# A helical minibinder against CheW

The target is the bacterial chemotaxis protein CheW: MDKTTERAGTGHYCTFRLARRLFGFNILAVKEVNTQTTFTPIPHAPPEVCGYVNLRGNIVLVLDLRLLLGMEPVARTPESRLIIFKAAVGESFGVLVDAIGEIVTLDASQTEDCRPELEGATGAPRVGELIGGVGKLQGELVILIQAEKLLRAVAKSM

The starting binder has 72 residues: PPFFSSRTLRKLLAAALIREKDEEAEKYLLEFMEKGKREEILRKLNEKAEKEGLESFKEVLKAFKEVWKEVQ

Structure prediction before any mutation:
């Protein structure tokens, strides 16, 4: 048995696009991907909150992942998707993304378990906290996002 | 202690590349993850950060590209 290429840290990721960039969530965090992209606004919510949606009797809070990552907002398209997370990640929420990609296997041994030391020096500490690692897929950068950090990032903005 | 470890550098560059279009820096980051010049690049980049300060994503990307080219 050859185990030199499938060491600890290999993970499976649900990939998606925001603009031209490829991102991923650990598939263990993802409950479902849904085509519902029309949401009820929440008055006075920060811009990073798209609103909520009632899916089969369950209220799901919807976050704008582009804004959480400091990207420019865009209008939704028929390719937009809602990624909903498992309860263990956080209570009944999901994120809006530009398009869903494939489920892939990546060597996630580079996942950081300590905080970036330069958060204050670079002026963008929140985005750094959301990134759990990076990978490469067919010559393209994949940026791995820590789904469990997303709700806290919204609370800090409020 | 140094400003960057390999892991924190990769996360910082990824964060910068979310917001800045820089295909050259992205190519170098992909190669950095796979190739064995990490110690020299990290050393030079930490020296540059200590000497000059790197206070924006644009400055970090520029410094990374400069250091990368120096160690070719």
């Amino acid at each position: 048995m050859d185990k030199t290429t499938e060491r600890a840290g290999t993970g499976h990721y649900c990939t998606f696009r925001l603009a031209r960039r490829l991102f991923g969530f650990n598939i263990l965090a993802v409950k479902e991907v849904n085509t519902q992209t029309t949401f009820t606004p929440i008055p006075h919510a920060p811009p990073e909150v798209c609103g909520y949606v009632n899916l089969r009797g369950n209220i799901v809070l919807v976050l704008d992942l582009r804004l959480l990552l400091g990207m420019e907002p865009v209008a939704r398209t028929p390719e937009s998707r809602l990624i909903i997370f498992k309860a263990a990640v956080g209570e009944s929420f999901g994120v809006l993304v530009d398009a869903i990609g494939e489920i892939v296997t990546l060597d996630a041994s580079q996942t950081e378990d300590c905080r970036p030391e330069l958060e204050g020096a670079t002026g963008a500490p929140r985005v750094g906290e959301l990134i759990g690692g990076v990978g490469k897929l067919q010559g393209e950068l994949v940026i791995l996002i820590q789904a469990e950090k997303l709700l806290r990032a919204v609370a800090k903005s409020m | 202690p140094p400003f960057f470890s390999s892991r924190t550098l990769r996360k910082l560059l990824a964060a910068a590349l979310i917001r800045e279009k820089d295909e050259e820096a992205e190519k170098y980051l992909l190669e950095f993850m796979e190739k064995g010049k990490r110690e020299e690049i990290l050393r030079k980049l930490n020296e540059k950060a200590e000497k000059e300060g790197l206070e924006s994503f644009k400055e970090v990307l520029k410094a990374f590209k400069e250091v990368w080219k120096e160690v070719q």

The site on CheW combines strands, loops and short stretches of helix. It offers hydrophobic side chains, including F23, L69, M71, I131, V134, L141 and I143, alongside the charged R21, E112 and K136. The binder approaches mainly with helices 1 and 2.

Every structure here is computed, and every statement about binding is inferred from those models, with nothing measured. Each variant is built on the best design so far, the incumbent, and compared with it.

## Helix 2 and the preceding loop

The first variant is E26K/S56D. Binder E26, in helix 2, forms a salt bridge with target R21 and lies against L141, while the loop residue S56 has no consistent partner. The calculation strongly disfavors the pair and gives no reliable pose. Lysine plausibly turns an attraction to R21 into repulsion, though S56D may contribute.

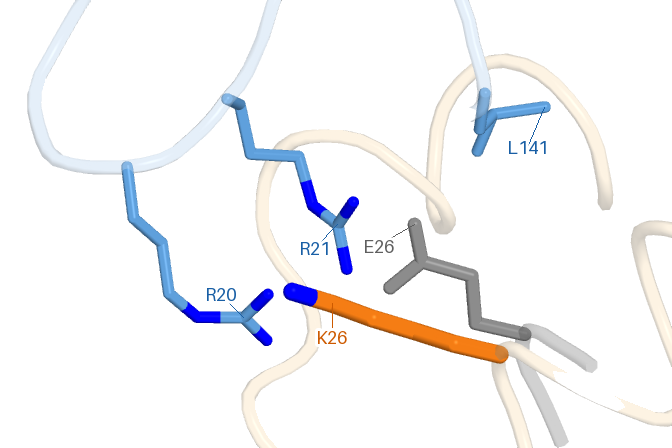
E26K laid onto the starting pose near target R20, R21 and L141, with the old side chain gray, the new one orange and target residues blue. Dashes in these pictures mark polar contacts in a single prediction; the description keeps to bonds found in a majority of the models.

In K21H/E34Q, the binder's loop residue K21 starts near the like charge of target R20, and E34 in helix 2 starts in a salt bridge with target K136. The predicted effect is negative. H21 only grazes target A19, and Q34 scarcely reaches K136. Binder L17 gains packing with target R21, but A14 loses target I143 and L30 loses E140. Giving up the salt bridge may outweigh any relief of repulsion.

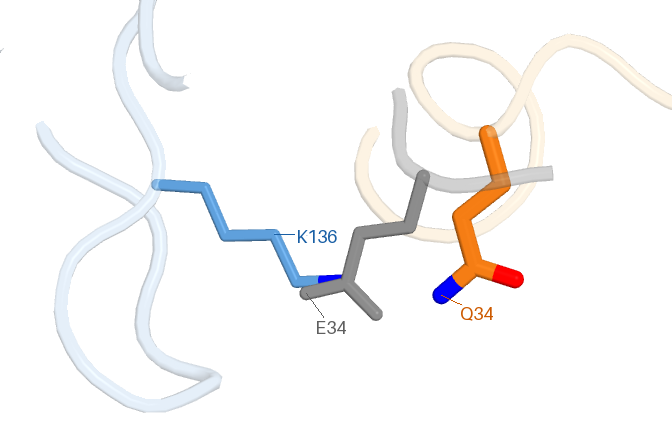
E34Q beside target K136.

E20K/E34F changes a binder loop residue with no regular contact, together with the same partner of target K136. It is predicted to destabilize the complex severely, leaving the pose uncertain. Phenylalanine cannot form the salt bridge, although the charge reversal at position 20 could also matter.

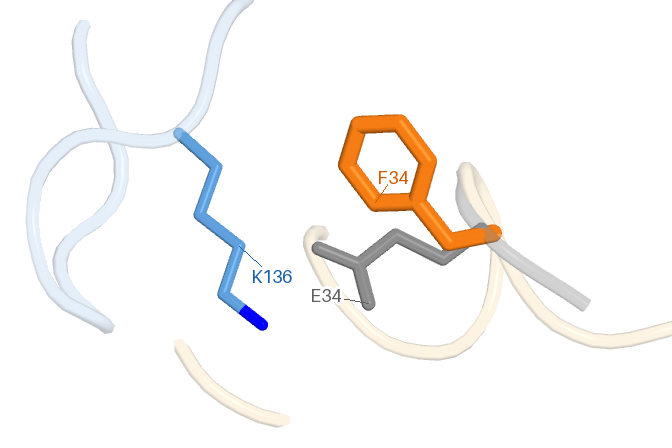
E34F laid onto the starting pose, beside target K136.

## Along helix 1

K11A/L17M alters two helix 1 residues: K11 rests on target I131, and the backbone of L17 hydrogen-bonds to target R21. The predicted effect is strongly negative, and no dependable pose emerges. Alanine may be too short to reach its neighbors. Methionine retains the backbone group, but its influence cannot be separated out.

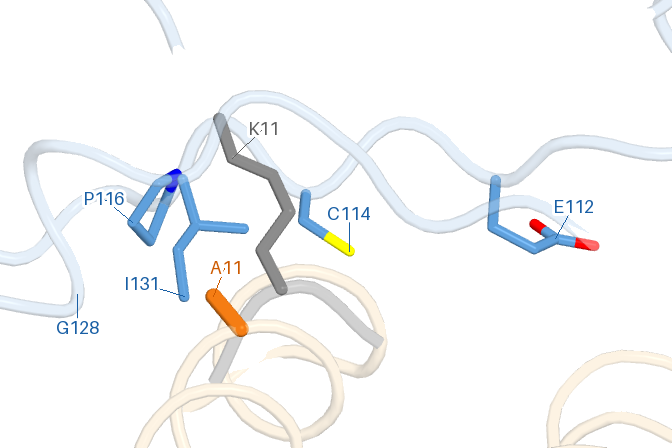
K11A among target E112, C114, P116, G128 and I131.

K11E/L30E again changes the binder's contact with target I131, along with helix 2's L30, which lies across target K136, E140 and L141. This variant is heavily disfavored by the calculation and cannot be placed with confidence. Both substitutions bring carboxylates toward a surface bearing E112 and E140, so repulsion and the cost of burying charge are plausible causes.

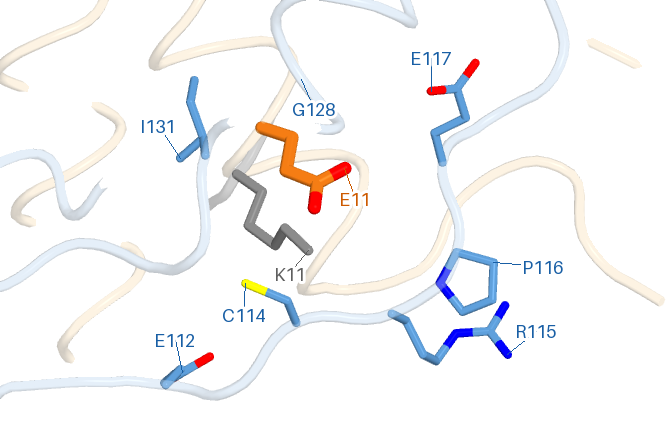
K11E near target E112, C114, E117, G128 and I131.

R19Q replaces a helix 1 arginine that touches target G70 and hydrogen-bonds to its backbone. The substitution is predicted to destabilize the complex, and the pose becomes unreliable. Glutamine can donate hydrogen bonds, but may lack the reach needed here.

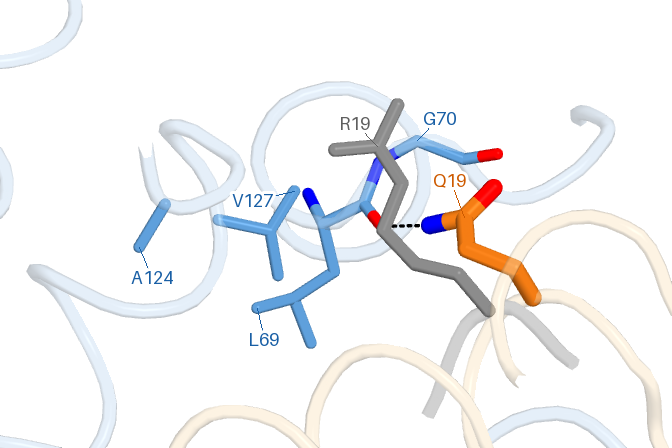
R19Q near target L69, G70, A124 and V127.

R7K keeps the positive charge of a helix 1 residue that lies against target E112. The calculation disfavors it. K7 packs against target D113 and forms salt bridges with D113 and E117. Binder A15 and L17 gain packing with target P125 and R21, respectively, while A14 loses I143 and L30 loses E140. Those losses may offset the new salt bridges, but the contacts give no clear explanation.

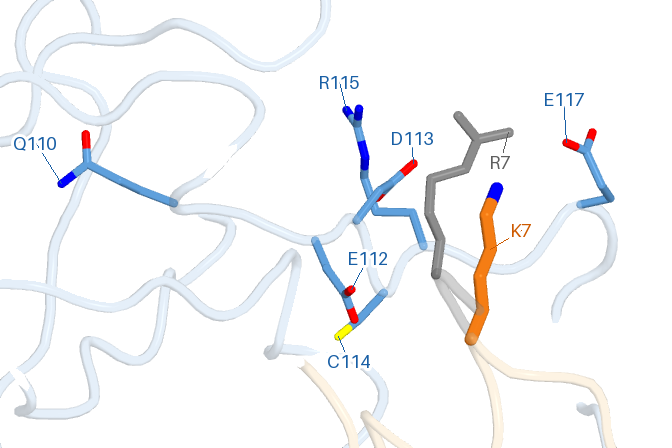
R7K near target E112, D113, C114 and E117.

## The face of helix 2

L30H changes only the leucine spanning target K136, E140 and L141. Its predicted effect is strongly negative, with no trustworthy pose. Leucine probably fits against L141 and the aliphatic parts of the charged side chains in a way that a flat, polar ring cannot.

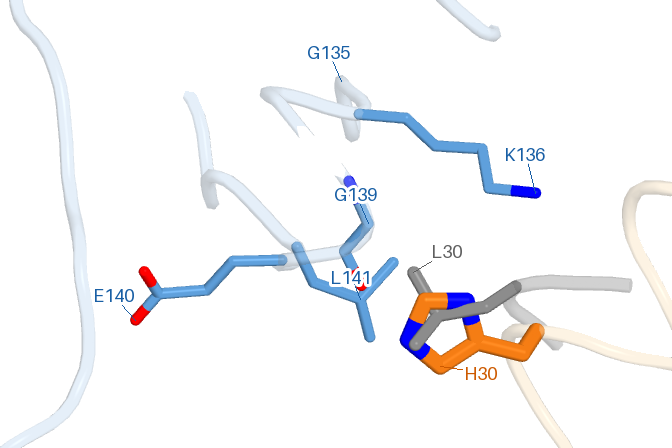
L30H beside target K136, E140 and L141.

One helical turn along, M33N replaces a methionine lying over target V134 and G135. It is predicted to destabilize the complex greatly, and the binder's position is unresolved. Glycine leaves room for a long nonpolar neighbor, and the shorter, polar asparagine likely leaves that space unfilled.

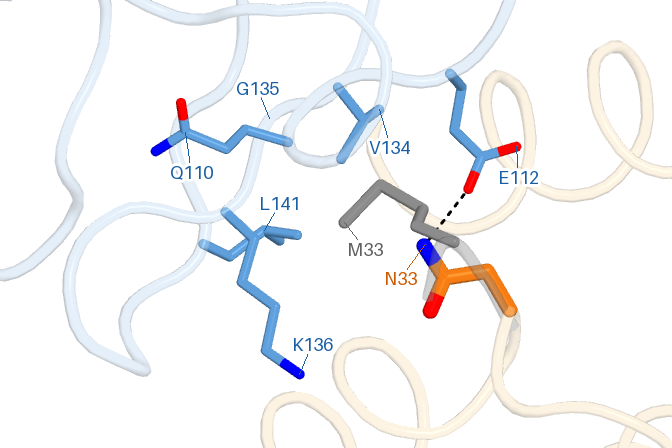
M33N near target E112, V134, G135 and K136.

K11D/L30M revisits binder K11, on target I131, and L30, on target K136, E140 and L141. The calculation strongly disfavors the combination and settles on no credible pose. Methionine preserves hydrophobicity, so either leucine's branched shape matters, aspartate is poorly tolerated at position 11, or both.

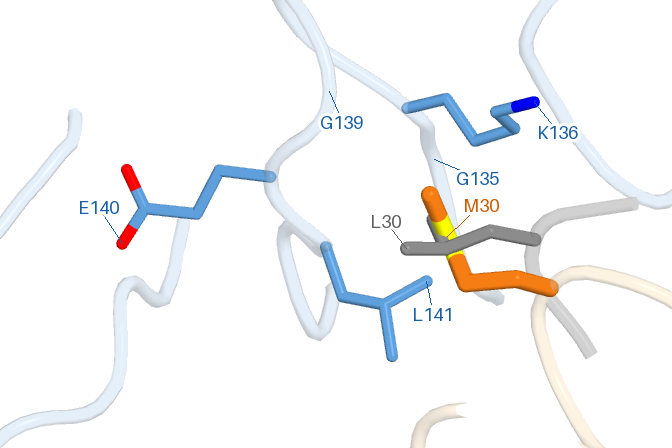
L30M beside target K136, E140 and L141.

L30H/E34M replaces that same leucine and the binder glutamate paired with target K136. The predicted effect is again strongly negative, without a reliable pose. L30H alone already has a large effect, so this says little about E34M except that it provides no rescue.

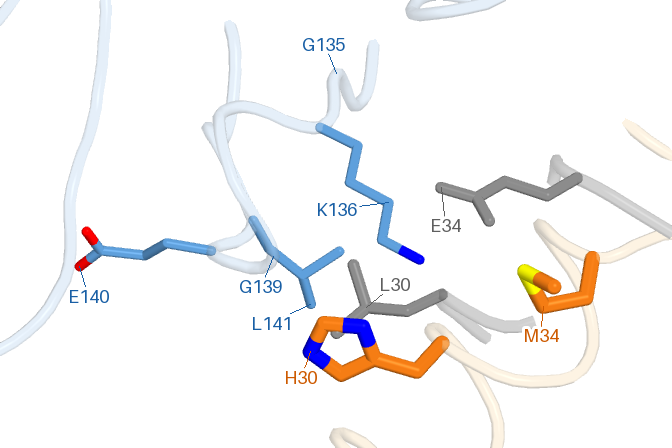
L30H/E34M near target G135, K136, E140 and L141.

## The connecting loop and helix 1

K21W replaces the binder's loop lysine near target R20. This variant is favored by the calculation and becomes the incumbent. W21 packs against target R21. Binder R7 gains contact with target C114 and a hydrogen bond to the R115 backbone, while L17 loses its bond to R21. The likely benefit is removing a repulsive charge while offering arginine a broad aromatic face. The earlier histidine made little contact and came paired with E34Q, so it does not test charge removal alone.

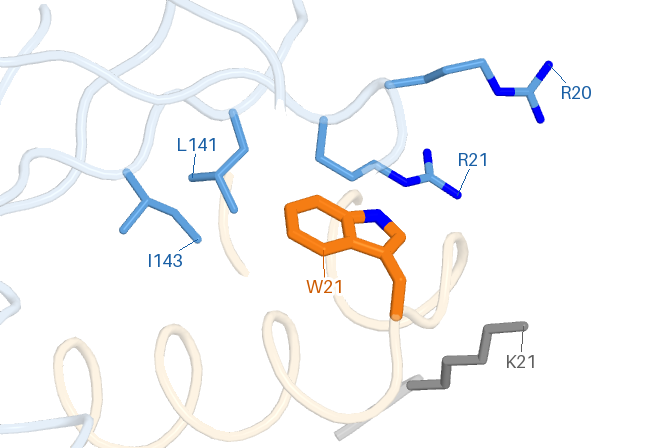
K21W near target R20, R21, L141 and I143.

Next comes R10I in helix 1. In the incumbent, R10 lies against target E112, forms a salt bridge with it and hydrogen-bonds to the D113 backbone. The substitution is predicted to stabilize the complex and is carried forward with K21W. I10 packs against target E112, C114 and V134, while binder R7 trades its salt bridge with D113 for a backbone hydrogen bond. Nonpolar packing here seems worth more than the arginine's polar contacts, which must compete with water.

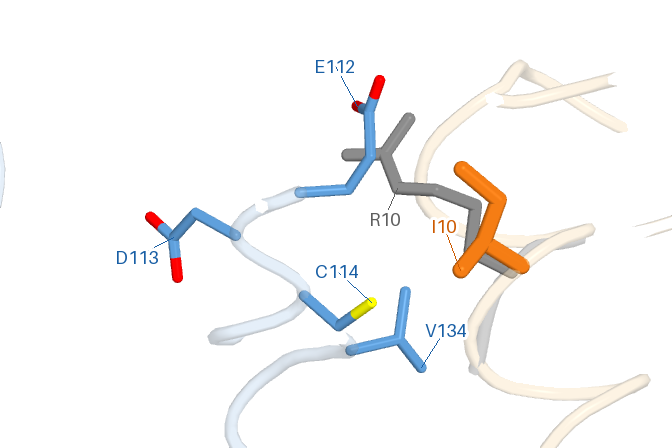
R10I among target E112, D113, C114 and V134.

A14M/A15M enlarges two helix 1 alanines. A14 sits against target I131, and A15 just brushes V127, G128 and I131. The predicted effect is strongly negative. M14 reaches target I131, V134 and I143, and M15 meets P125 and G128, but binder F57 in helix 4 loses P125. Despite the added contacts, the bulk may keep the helix from seating closely.

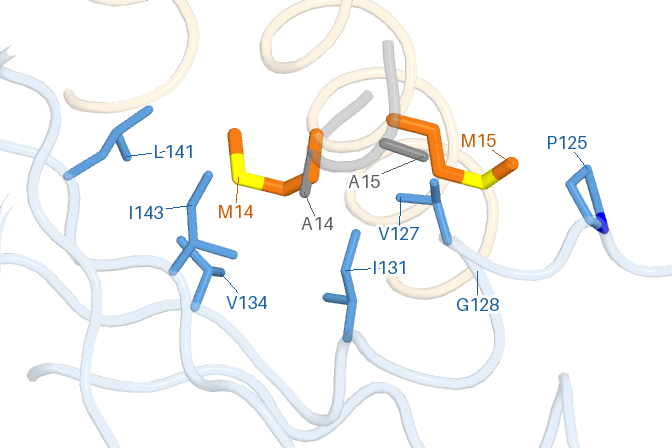
A14M/A15M near target P125, G128, I131, V134 and I143.

R7K/K11N acts on the early turns of helix 1. Binder R7 now packs against target C114 and E117, forms a salt bridge with E117 and hydrogen-bonds to the D113 backbone. K11 touches target C114 and G128 and bonds to both backbones. The calculation favors the pair, and both substitutions join the incumbent.

K7 retains only the C114 contact. N11 keeps the lysine's interactions and adds a hydrogen bond to the I131 backbone. Binder R19 regains its bond to target G70, while W21 loses packing with L141 and I143. A compact, neutral amide may suit this backbone-lined spot, since it can donate hydrogen bonds where alanine and the acidic side chains cannot. R7K alone was disfavored, which points toward K11N, but that comparison used a different background and neither substitution is isolated here.

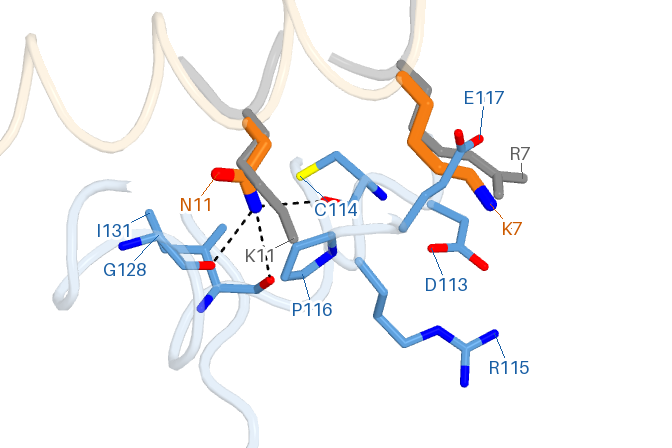
R7K/K11N near target D113, C114, E117, G128 and I131.

A14H changes only the binder alanine against target I131. It is predicted to destabilize the complex substantially. H14 contacts target V134 and L141 instead. Binder L30 gains G139, but K7 loses C114, I10 loses V134 and N11 loses its bond to I131. As with the methionine pair, a larger side chain probably displaces helix 1, and histidine also brings polarity into a hydrophobic patch.

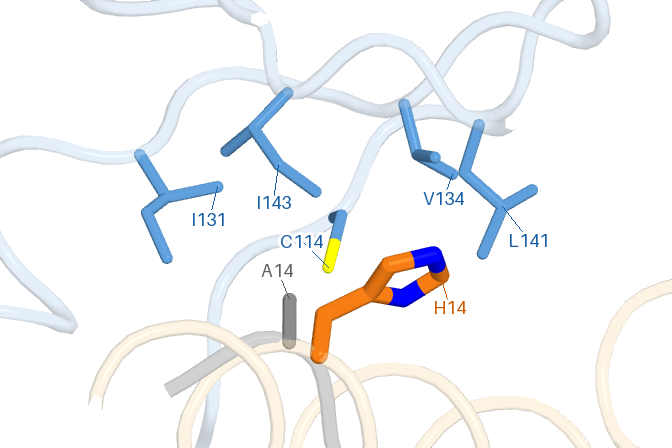
A14H among target C114, I131, V134, L141 and I143.

## Helix 3

R38M replaces a helix 3 arginine that forms a salt bridge with target E112. The predicted effect is negative. M38 makes no lasting contact with the target, so the salt bridge appears to be lost without compensation. It may matter more now that position 10 no longer pairs with E112.

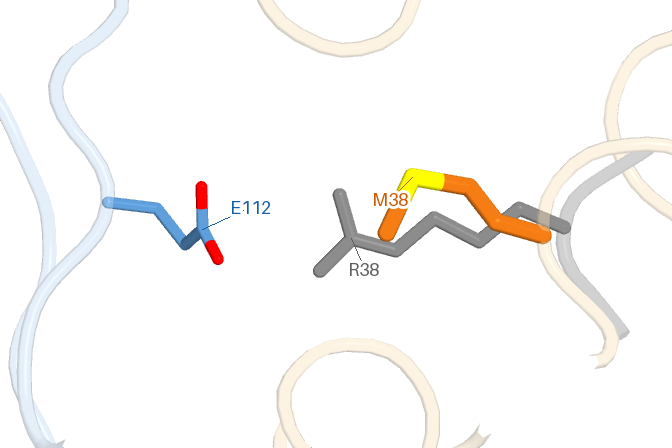
R38M beside target E112.

## The resulting interface

The best design overall carries R7K/R10I/K11N/K21W. The calculation strongly favors it over the starting binder and models its interface with confidence.

Its sequence is: PPFFSSKTLINLLAAALIREWDEEAEKYLLEFMEKGKREEILRKLNEKAEKEGLESFKEVLKAFKEVWKEVQ

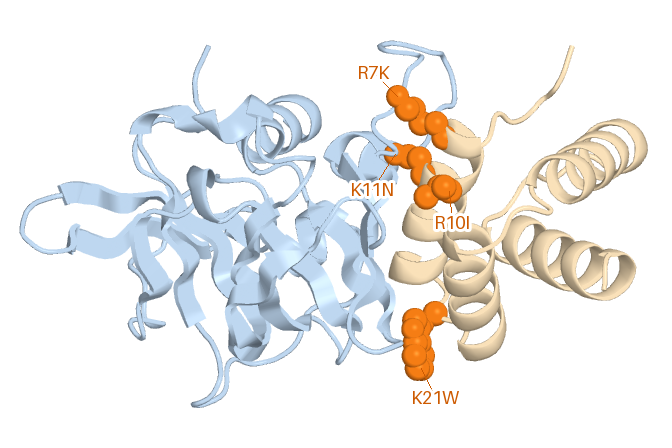
The whole final complex, with the target pale blue, the binder pale orange and side chains that differ from the start as orange spheres.

## What CheW asks of a binder

The predictions favor a closely seated helix 1, with a branched hydrophobe at position 10 against target C114 and V134 and a small alanine at 14 against I131. Asparagine at 11 bonds to the target backbone, though its support comes only in combination with K7. Binder I18, never varied, is modelled against target F23, L69, M71, I131 and I143. In the loop, a large aromatic at 21 suits target R21.

On helix 2, the predictions favor leucine at 30 and methionine at 33, covering the target surface around V134, G135, K136 and L141, with L29 alongside. Long polar side chains secure the edges: binder R19 reaches the backbone of target G70, and R38 pairs with E112. Binder E26, which in the end bonds to the backbone of target L141, and E34, which pairs with K136, also look worth keeping, although neither was changed alone.

The calculations argue against bulk at position 14, polar replacements at 30 or 33, and giving up the arginines at 19 or 38. Paired substitutions also caution against acidic residues at 11. Extra contacts do not guarantee a predicted gain, particularly when they unsettle the packing of neighboring residues.